# Side-chain changes in a helical minibinder against the SUMO-conjugating enzyme SCE1

The surface of SCE1 covered by this binder centres on the exposed face of a β-sheet, where aliphatic and aromatic side chains lie beside polar ones. On one side runs a helix rich in arginine and lysine, and on the other lies the C-terminal tail. SCE1 is a plant SUMO-conjugating enzyme, and the binder is a 64-residue miniprotein that lays two helices across this surface.

Target sequence: MSGGIARGRLAEERKQWRKNHPHGFVAKPDTQADGSMNLLVWQCIIPGKAGTDWESGYYPLTMYFSEEYPSKPPKCKFPPGFFHPNVYPSGTVCLSILNEDCDWRPAITVKQVLVGIQDLLDQPNAADPAQTEGYHLFIQDTTEYKRRVRQQAKQYPASI

Starting binder sequence: QSIEERADEAHDELMRAMDKLIEAFKRNGGDPDDEEAERLHREFRRLYRRYMRLMKEEQEEAKQ

Modelled complex:
């Protein structure tokens, strides 16, 4: 029953999300094939921030929690091949608040993680390259970088 | 059926619609003008609006 802390915390975070969540965000624990809910895997959608090249897109993201949550951060993944300088080819997000050795703290919530990832979309960190193509365009060819961002947003379109 | 249950079902439908849209783009090489992709996009938007409406109703009910 060592996993009871993680599930207890995530059950409380689900309750708080349902009471009040950031506008436009979607997040819920995954429903398994047998109909049961898996609190350790959340299916999410992050809206692109208004006023940015990301605005028109709705970006799916899966959060994977270990039994050691909240002592350890979740692993957060966009679809494989997602275009962003700080996203690995696998889709894994590179962000300091998701790194146990950097800025992760147990008090950080699912809500704060998702809002932080939304902010990361429009504010890439040049110090943490995670993919060659996105990083090189971000640094060396801003016009083409922005074009690729807008092109990707069309593939995730749900402008409201 | 409770508002919570309806919202959960709507979430699951929405995520399935997102998966279908992603798979359609993989098949068509990312062409947004593909007929199937356009249909799936319209369905995704419909489900997204429905989900958001249900979540708002749940929040209002919880204030009681």
């Amino acid at each position: 029953m060592s996993g009871g802390i993680a599930r207890g915390r995530l059950a409380e975070e689900r309750k708080q999300w349902r009471k009040n969540h950031p506008h436009g965000f979607v997040a819920k624990p995954d429903t398994q094939a047998d109909g049961s809910m898996n609190l350790l895997v959340w299916q999410c959608i992050i809206p692109g921030k208004a006023g940015t090249d990301w605005e028109s897109g709705y970006y799916p993201l899966t959060m994977y929690f270990s039994e050691e949550y909240p002592s350890k951060p979740p692993k957060c993944k966009f679809p494989p091949g997602f275009f962003h300088p700080n996203v690995y080819p696998s889709g894994t997000v590179c962000l300091s608040i998701l790194n146990e050795d950097c800025d992760w703290r147990p008090a950080i919530t699912v809500k704060q993680v998702l809002v932080g990832i939304q902010d990361l979309l429009d504010q890439p960190n040049a110090a943490d390259p995670a993919q060659t193509e996105g990083y090189h365009l971000f640094i060396q060819d801003t016009t083409e970088y922005k074009r690729r961002v807008r092109q990707q947003a069309k593939q995730y379109p749900a402008s409201i | 059926q409770s508002i919570e249950e309806r919202a959960d079902e709507a979430h699951d439908e929405l995520m399935r619609a997102m998966d279908k849209l992603i798979e359609a783009f993989k098949r068509n090489g990312g062409d947004p003008d593909d007929e199937e992709a356009e249909r799936l996009h319209r369905e995704f938007r419909r489900l997204y609006r429905r989900y958001m409406r249900l979540m708002k109703e749940e929040q209002e009910e919880a204030k009681q």

All structures and effects described here come from computational assessment of the interface, and none has been measured experimentally.

In the starting design, binder L14, M15 and M18 on the first helix and F44, Y48 and Y51 on the second cover the hydrophobic patch formed by target V26, I45, Y58 and P60. Binder D8, D12 and E58 form salt bridges with the basic residues nearby. Each variant is built on and compared with the current lead, the best design up to that point.

## M18K/M52E

The M18K/M52E variant is predicted to bind far more weakly than the starting design, which remains the lead. Binder M18 ordinarily rests on target I45, Y58 and P60, and binder M52 on target G24. The variant cannot be placed reliably, so its contacts are unknown. Burying charge against these uncharged surfaces is a plausible cost, though either change could be responsible.

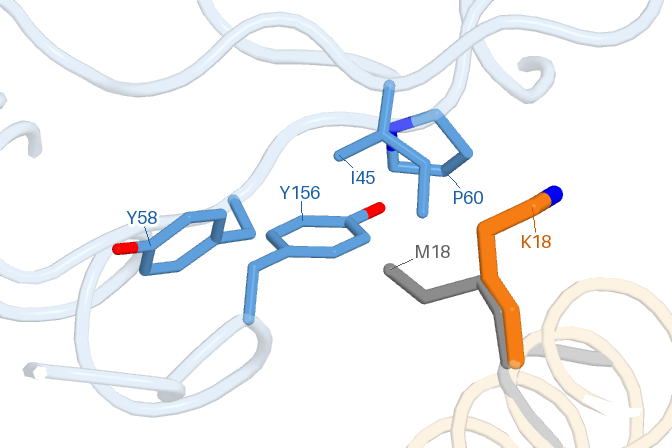
M18K laid onto the earlier design's pose, with the old side chain in gray, the new one in orange and target I45, Y58, P60 and Y156 in blue. These views use one predicted model apiece and draw its polar contacts as dashes; only those that persist from model to model count as bonds in the text.

## H41R/Q59R

With H41R/Q59R, predicted affinity increases greatly, and both changes are carried forward. On the second helix, R41 keeps the histidine's packing against target P157 but loses its backbone hydrogen bond. Binder Q59 only grazes target residues 18 to 21, whereas R59 lies against target K19 and hydrogen-bonds to H21. The longer reach of arginine may explain the gain, but neither change is tested alone.

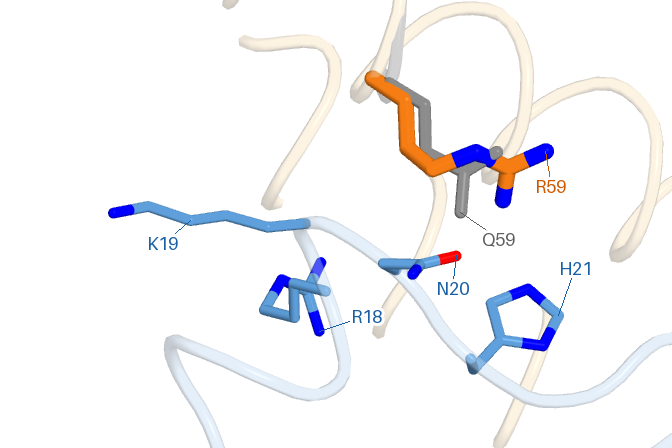
Binder Q59R beside target R18, K19, N20 and H21.

## M18L/E58D

M18L/E58D is predicted to be strongly deleterious and is not kept. Binder L18 retains target P60 and P157 but exchanges Y58 for I45, while binder D58 preserves the salt bridge to target R18. Elsewhere, binder E4 and D8 lose their polar bonds to that arginine and R59 loses its bond to target H21, although D8 gains contact with target M37. These scattered effects suggest that two conservative changes can alter how the whole binder sits.

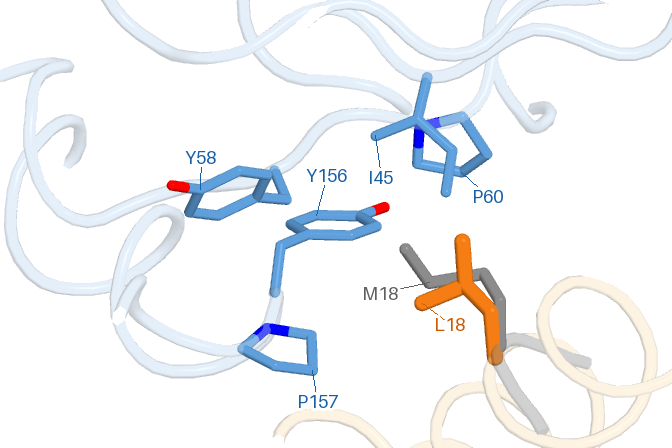
Binder M18L among target I45, Y58, P60, Y156 and P157.

## Y48I/R59V

Predicted affinity decreases sharply with Y48I/R59V, leaving the lead unchanged. Binder Y48 spans target G24, V26 and Y58 and hydrogen-bonds to the G24 backbone, while binder R59 reaches target K19 and H21. No dependable arrangement emerges for the variant. Short, β-branched side chains presumably cannot cover the same distances, and neither replacement offers a side-chain hydrogen bond.

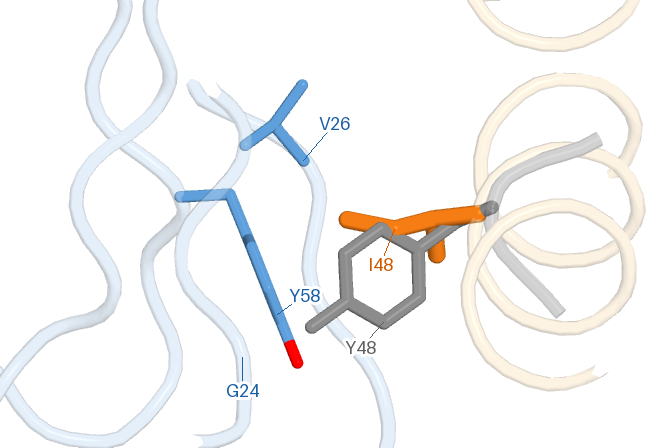
Binder Y48I with target G24, V26 and Y58.

## H11Y/M15V

A binder carrying H11Y/M15V is predicted to bind much more weakly and is set aside. On the lead's first helix, H11 touches target V26, K28 and Q43 and bonds to the Q43 backbone, and binder M15 covers target Q43 and I45. The variant's position on the target is uncertain. Tyrosine may be too long to reproduce the histidine's bond, and valine may fill the methionine's space poorly.

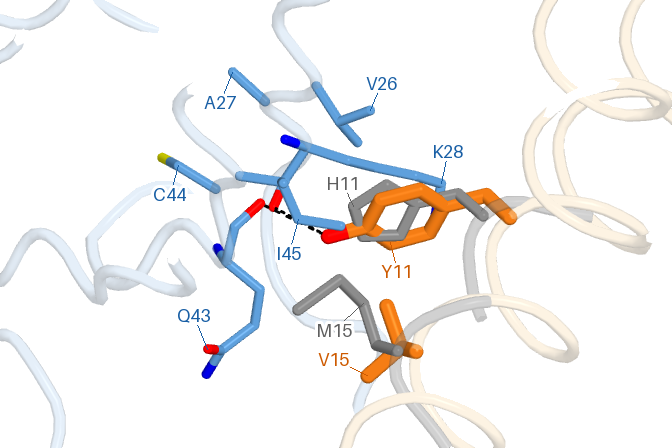
Binder H11Y/M15V with target V26, A27, K28, Q43, C44 and I45.

## F25Y/R59M

F25Y/R59M causes a large decrease in predicted affinity and is discarded. Binder Y25 stays against target Q155 and adds hydrogen bonds to the backbone of K154 and Q155. Binder M59, however, gives up the arginine's hold on target K19 and H21, and binder M18 loses target Y58. The added bonds apparently do not compensate, perhaps because an exposed hydroxyl is already well served by water.

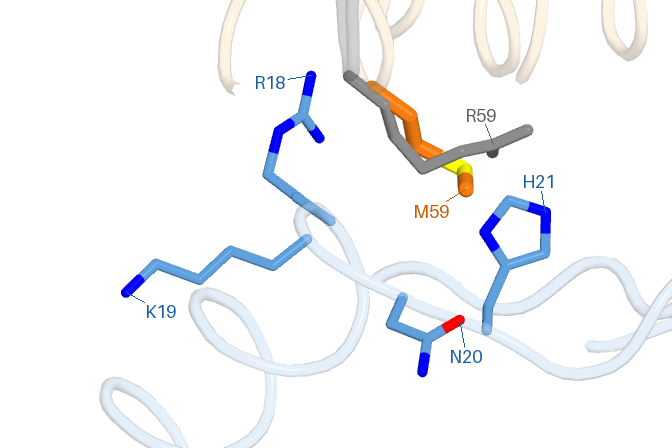
Binder R59M near target R18, K19, N20 and H21.

## A62L/K63N

The A62L/K63N variant is predicted to bind more tightly and becomes the current lead. Neither original residue, near the end of the second helix, makes lasting contact with the target. L62 now lies against target R18 and K19, and N63 hydrogen-bonds to the K19 backbone, although binder R59 loses its bond to target H21. Together the changes appear to extend the interface, with the aliphatic stems of the basic residues offering leucine a nonpolar surface.

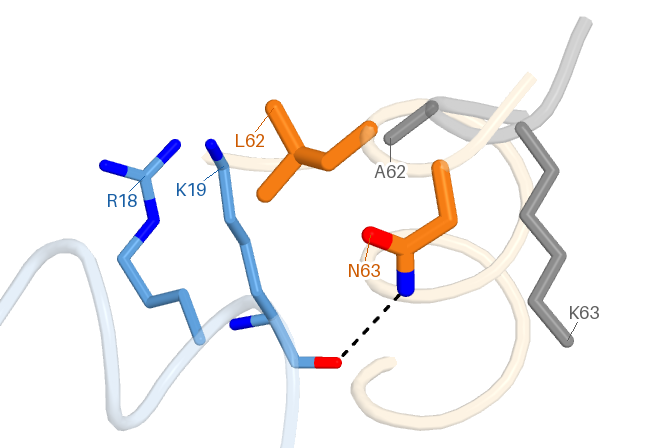
Binder A62L/K63N alongside target R18 and K19.

## M18L/Y48F

Combining M18L with Y48F is predicted to be highly deleterious, so the lead stands. Binder L18 adds target I45 and P157 to its contact with P60. Binder F48 touches target G24, Y58 and I160 but loses V26 and the backbone bond to G24, and binder H11 no longer rests on target Q43. The missing hydroxyl is a reasonable suspect, but M18L has now appeared in two unfavorable variants and may contribute.

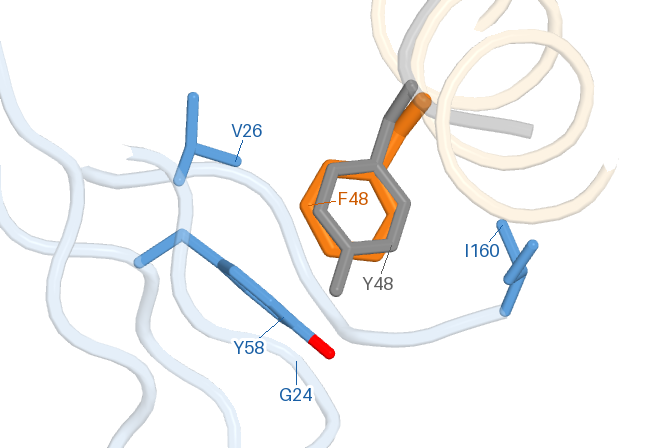
Binder Y48F with target G24, V26, Y58 and I160.

## H11N/M15I

For H11N/M15I, predicted affinity decreases steeply, and neither change is retained. Binder N11 keeps target K28 but loses both the packing and the backbone bond at Q43. Binder I15 still covers target Q43 and I45. Farther away, binder I22 gains target P60, and binder E4 loses a salt bridge to target R14. The contacts point toward position 11, where polarity alone seems insufficient, without excluding a cost from isoleucine.

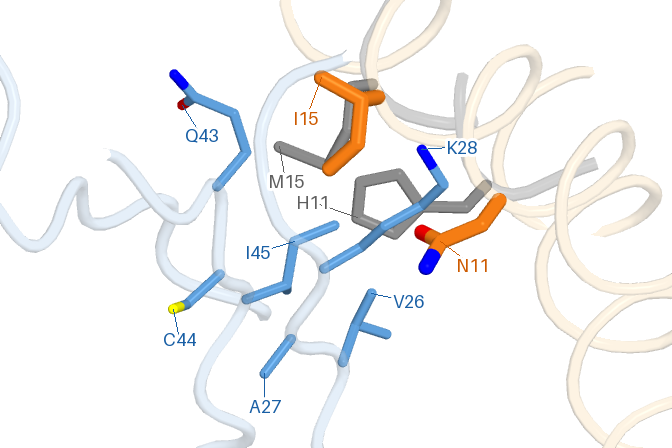
Binder H11N/M15I facing target V26, A27, K28, Q43, C44 and I45.

## E4M/M52R

E4M/M52R is predicted to bind far more weakly than the current lead and is dropped. Binder M4 still leans on target R18 but cannot form the glutamate's salt bridges to R14 and R18. Binder R52 trades contact with target G24 for a hydrogen bond to H23, while binder M55 gains target H21 and binder H11 loses packing against target Q43. Removing an acid and adding a base probably suits this positively charged region poorly.

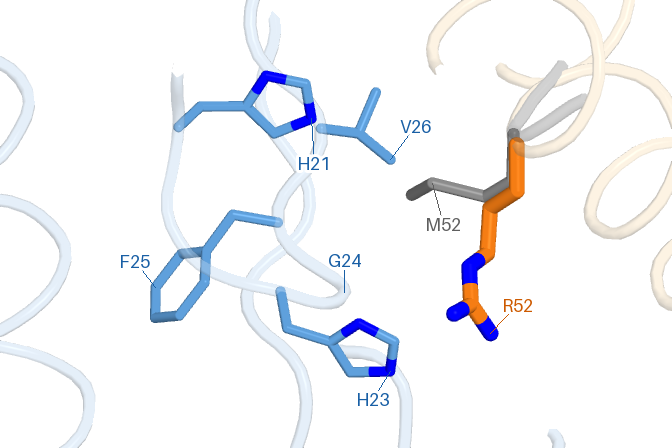
Binder M52R beside target H21, H23, G24, F25 and V26.

## D12E/M52Q

The pair D12E/M52Q is predicted to be strongly deleterious and is not adopted. In the lead, binder D12 forms a salt bridge with target K28 and a hydrogen bond with T31, and binder M52 covers target G24. The modelled complex is too uncertain to reveal new contacts. Glutamate's extra methylene may misplace the charge, or glutamine may be too polar to substitute for methionine.

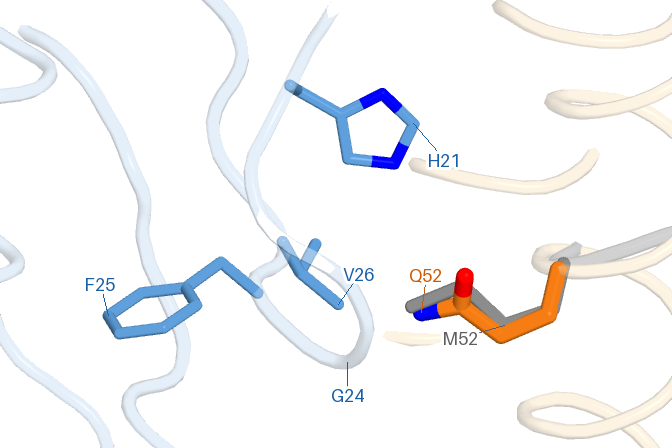
Binder M52Q with target H21, G24, F25 and V26.

## I22R/E58D

Predicted affinity increases with I22R/E58D, and this variant takes over as the current lead. On the first helix, R22 keeps target Y156 and also reaches P79. Binder D58 retains the salt bridge to target R18 without the glutamate's packing, and binder N63 settles against target K19. Either change could supply the gain. Because E58D is accommodated here, M18L becomes the likelier cause of the earlier M18L/E58D result, although the surrounding sequence differs.

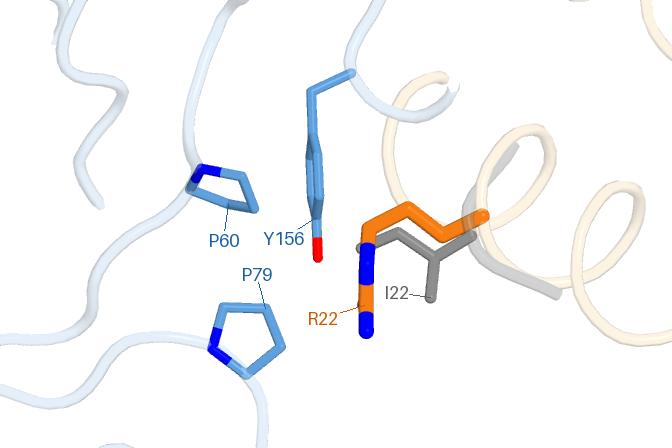
Binder I22R near target P60, P79 and Y156.

## L14I/Y51F

With L14I/Y51F, the binder is predicted to bind much more weakly, and the lead is retained. Binder I14 and F51 both touch target V26, but position 14 loses target I45, which binder M18 now contacts. Binder Y48 exchanges target V26 for I160, and binder D8 and D12 lose their links to target M37 and T31, respectively. Altered branching or loss of the hydroxyl seems enough to disturb the fit across the sheet.

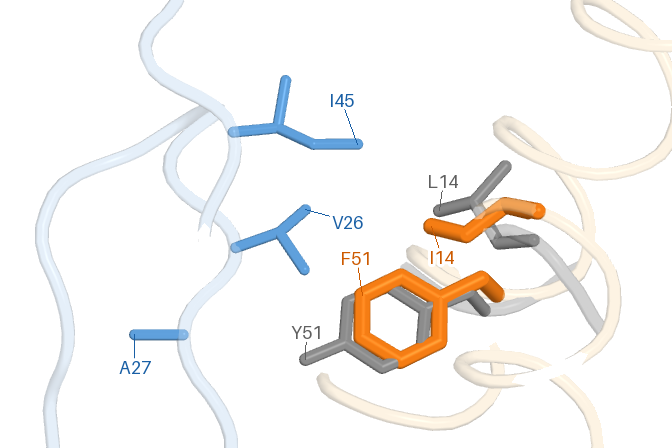
Binder L14I/Y51F over target V26, A27 and I45.

## D12E/Y51M

D12E/Y51M lowers predicted affinity and is not carried forward. Binder E12 merely rests on target T31, without the aspartate's hydrogen bond or its salt bridge to target K28, which pairs with binder D8 instead. Binder M51 scarcely reaches target V26, and binder D8, L14 and M18 lose target M37, V26 and Y58, respectively. Both D12E variants are consistent with a need for the shorter acid, although neither isolates it.

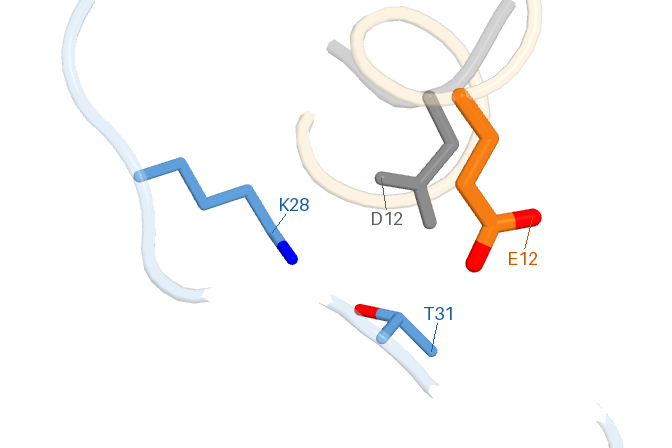
Binder D12E beside target K28 and T31.

## D8A/F44M

D8A/F44M brings a large drop in predicted affinity, so the lead holds. Alanine removes binder D8's salt bridge to target R14 and its packing against K28 and M37. Binder M44 contacts target P157 and A158 in place of I45 and Y58. Although binder M18 picks up target I45, binder D12 loses its bonds to target K28 and T31, and binder L14 loses target V26. The damage probably involves both the charged network and the hydrophobic centre.

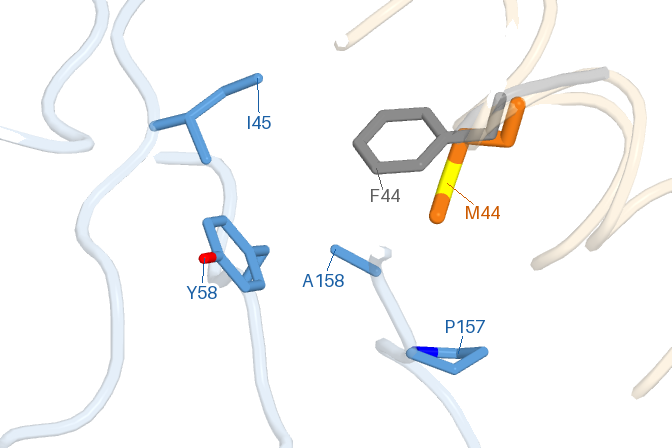
Binder F44M with target I45, Y58, P157 and A158.

## F25H/Y51V

The F25H/Y51V variant is predicted to bind more weakly and is passed over. Binder H25 still meets target Q155 and binder V51 still meets target V26, so the direct contacts do not explain the result. Binder L14 loses target V26 and binder M18 loses target Y58, as also happens in the variant containing Y51M. Tyrosine at position 51 may therefore help to seat its neighbours.

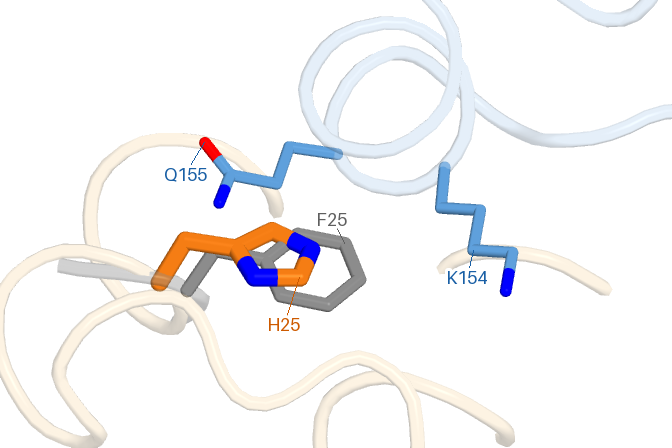
Binder F25H next to target K154 and Q155.

## L62I/N63E

L62I/N63E is predicted to be roughly neutral, and the lead keeps L62 and N63. Binder I62 covers target R18 and K19 as leucine does, while binder E63 loses the backbone bond and most contact with K19. That bond may be dispensable, or general attraction between glutamate and the basic target helix may offset its loss.

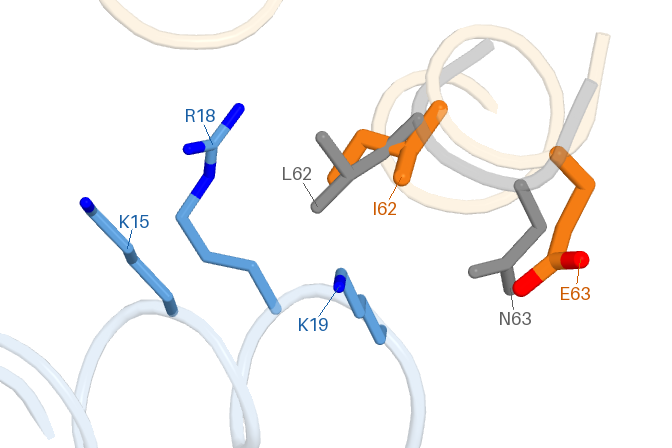
Binder L62I/N63E alongside target K15, R18 and K19.

## R22I/R45I

Predicted affinity is essentially unchanged by R22I/R45I, and both arginines stay in the lead. Restoring isoleucine at binder position 22 preserves contact with target Y156 but gives up P79. At binder position 45, isoleucine loses target I160 and only brushes A158. These peripheral contacts appear to matter little, unless the changes offset each other, which cautions against crediting the earlier gain to I22R alone.

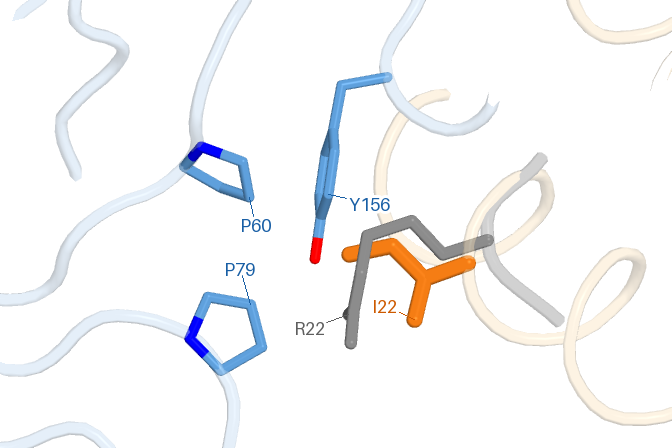
Binder R22I near target P60, P79 and Y156.

## D8H/R59L

A design with D8H/R59L is predicted to bind far more weakly and does not replace the lead. Binder D8 normally pairs with target R14 and lies against K28 and M37, while binder R59 rests on target K19. No trustworthy binding geometry is found for the variant. Loss of the negative charge is a plausible cause, as with D8A, but every variant that replaces R59 also fares poorly.

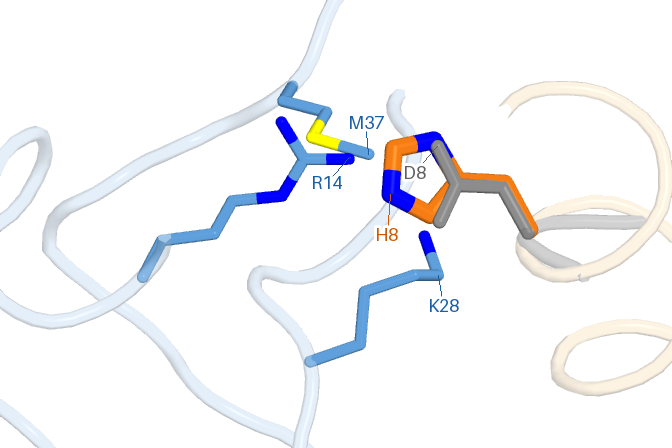
Binder D8H laid onto the earlier design's pose, with target R14, K28 and M37.

## The resulting design

The best design overall carries I22R/H41R/E58D/Q59R/A62L/K63N. It is predicted to bind far more tightly than the starting design, and its interface is modelled with confidence.

Final binder sequence: QSIEERADEAHDELMRAMDKLREAFKRNGGDPDDEEAERLRREFRRLYRRYMRLMKEDREELNQ

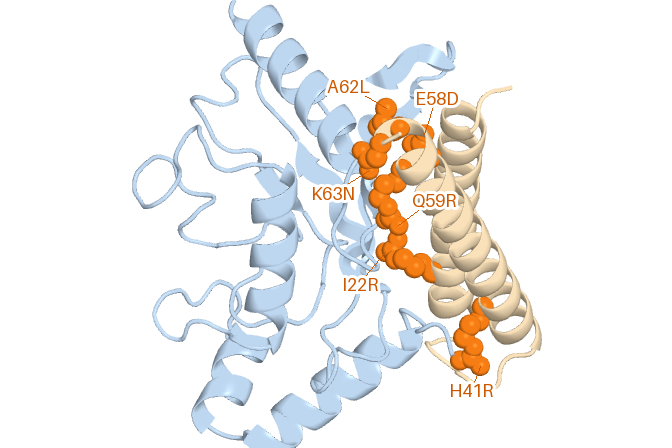
The whole final complex, with the target in pale blue, the binder in pale orange and the side chains that differ from the start as orange spheres.

## What SCE1 favors in a binder

Because the changes come in pairs, preferences at single positions remain inferences. At the centre, the predictions favor the original hydrophobic set: binder L14, M15 and M18 with aromatic F44, Y48 and Y51, covering target V26, I45, Y58 and P60, and flanked by binder F25 and M52. They also favor histidine at position 11 and tyrosine at 48, which combine packing with hydrogen bonds to the target backbone at Q43 and G24.

Opposite target R14, R18 and K28, the predictions favor acids at binder positions 4, 8, 12 and 58, with aspartate preferred at 12 and either acid able to form the salt bridge at 58. The predicted gains arise around the rim, in variants that include arginine at 59 and a branched hydrophobic residue at 62, both against target K19. Binder positions 22, 45 and 63 appear more permissive. The changes to avoid, on these predictions, are those that put charge into the hydrophobic centre, remove the acids, replace R59 with a nonpolar residue or reshape the central side chains, even conservatively.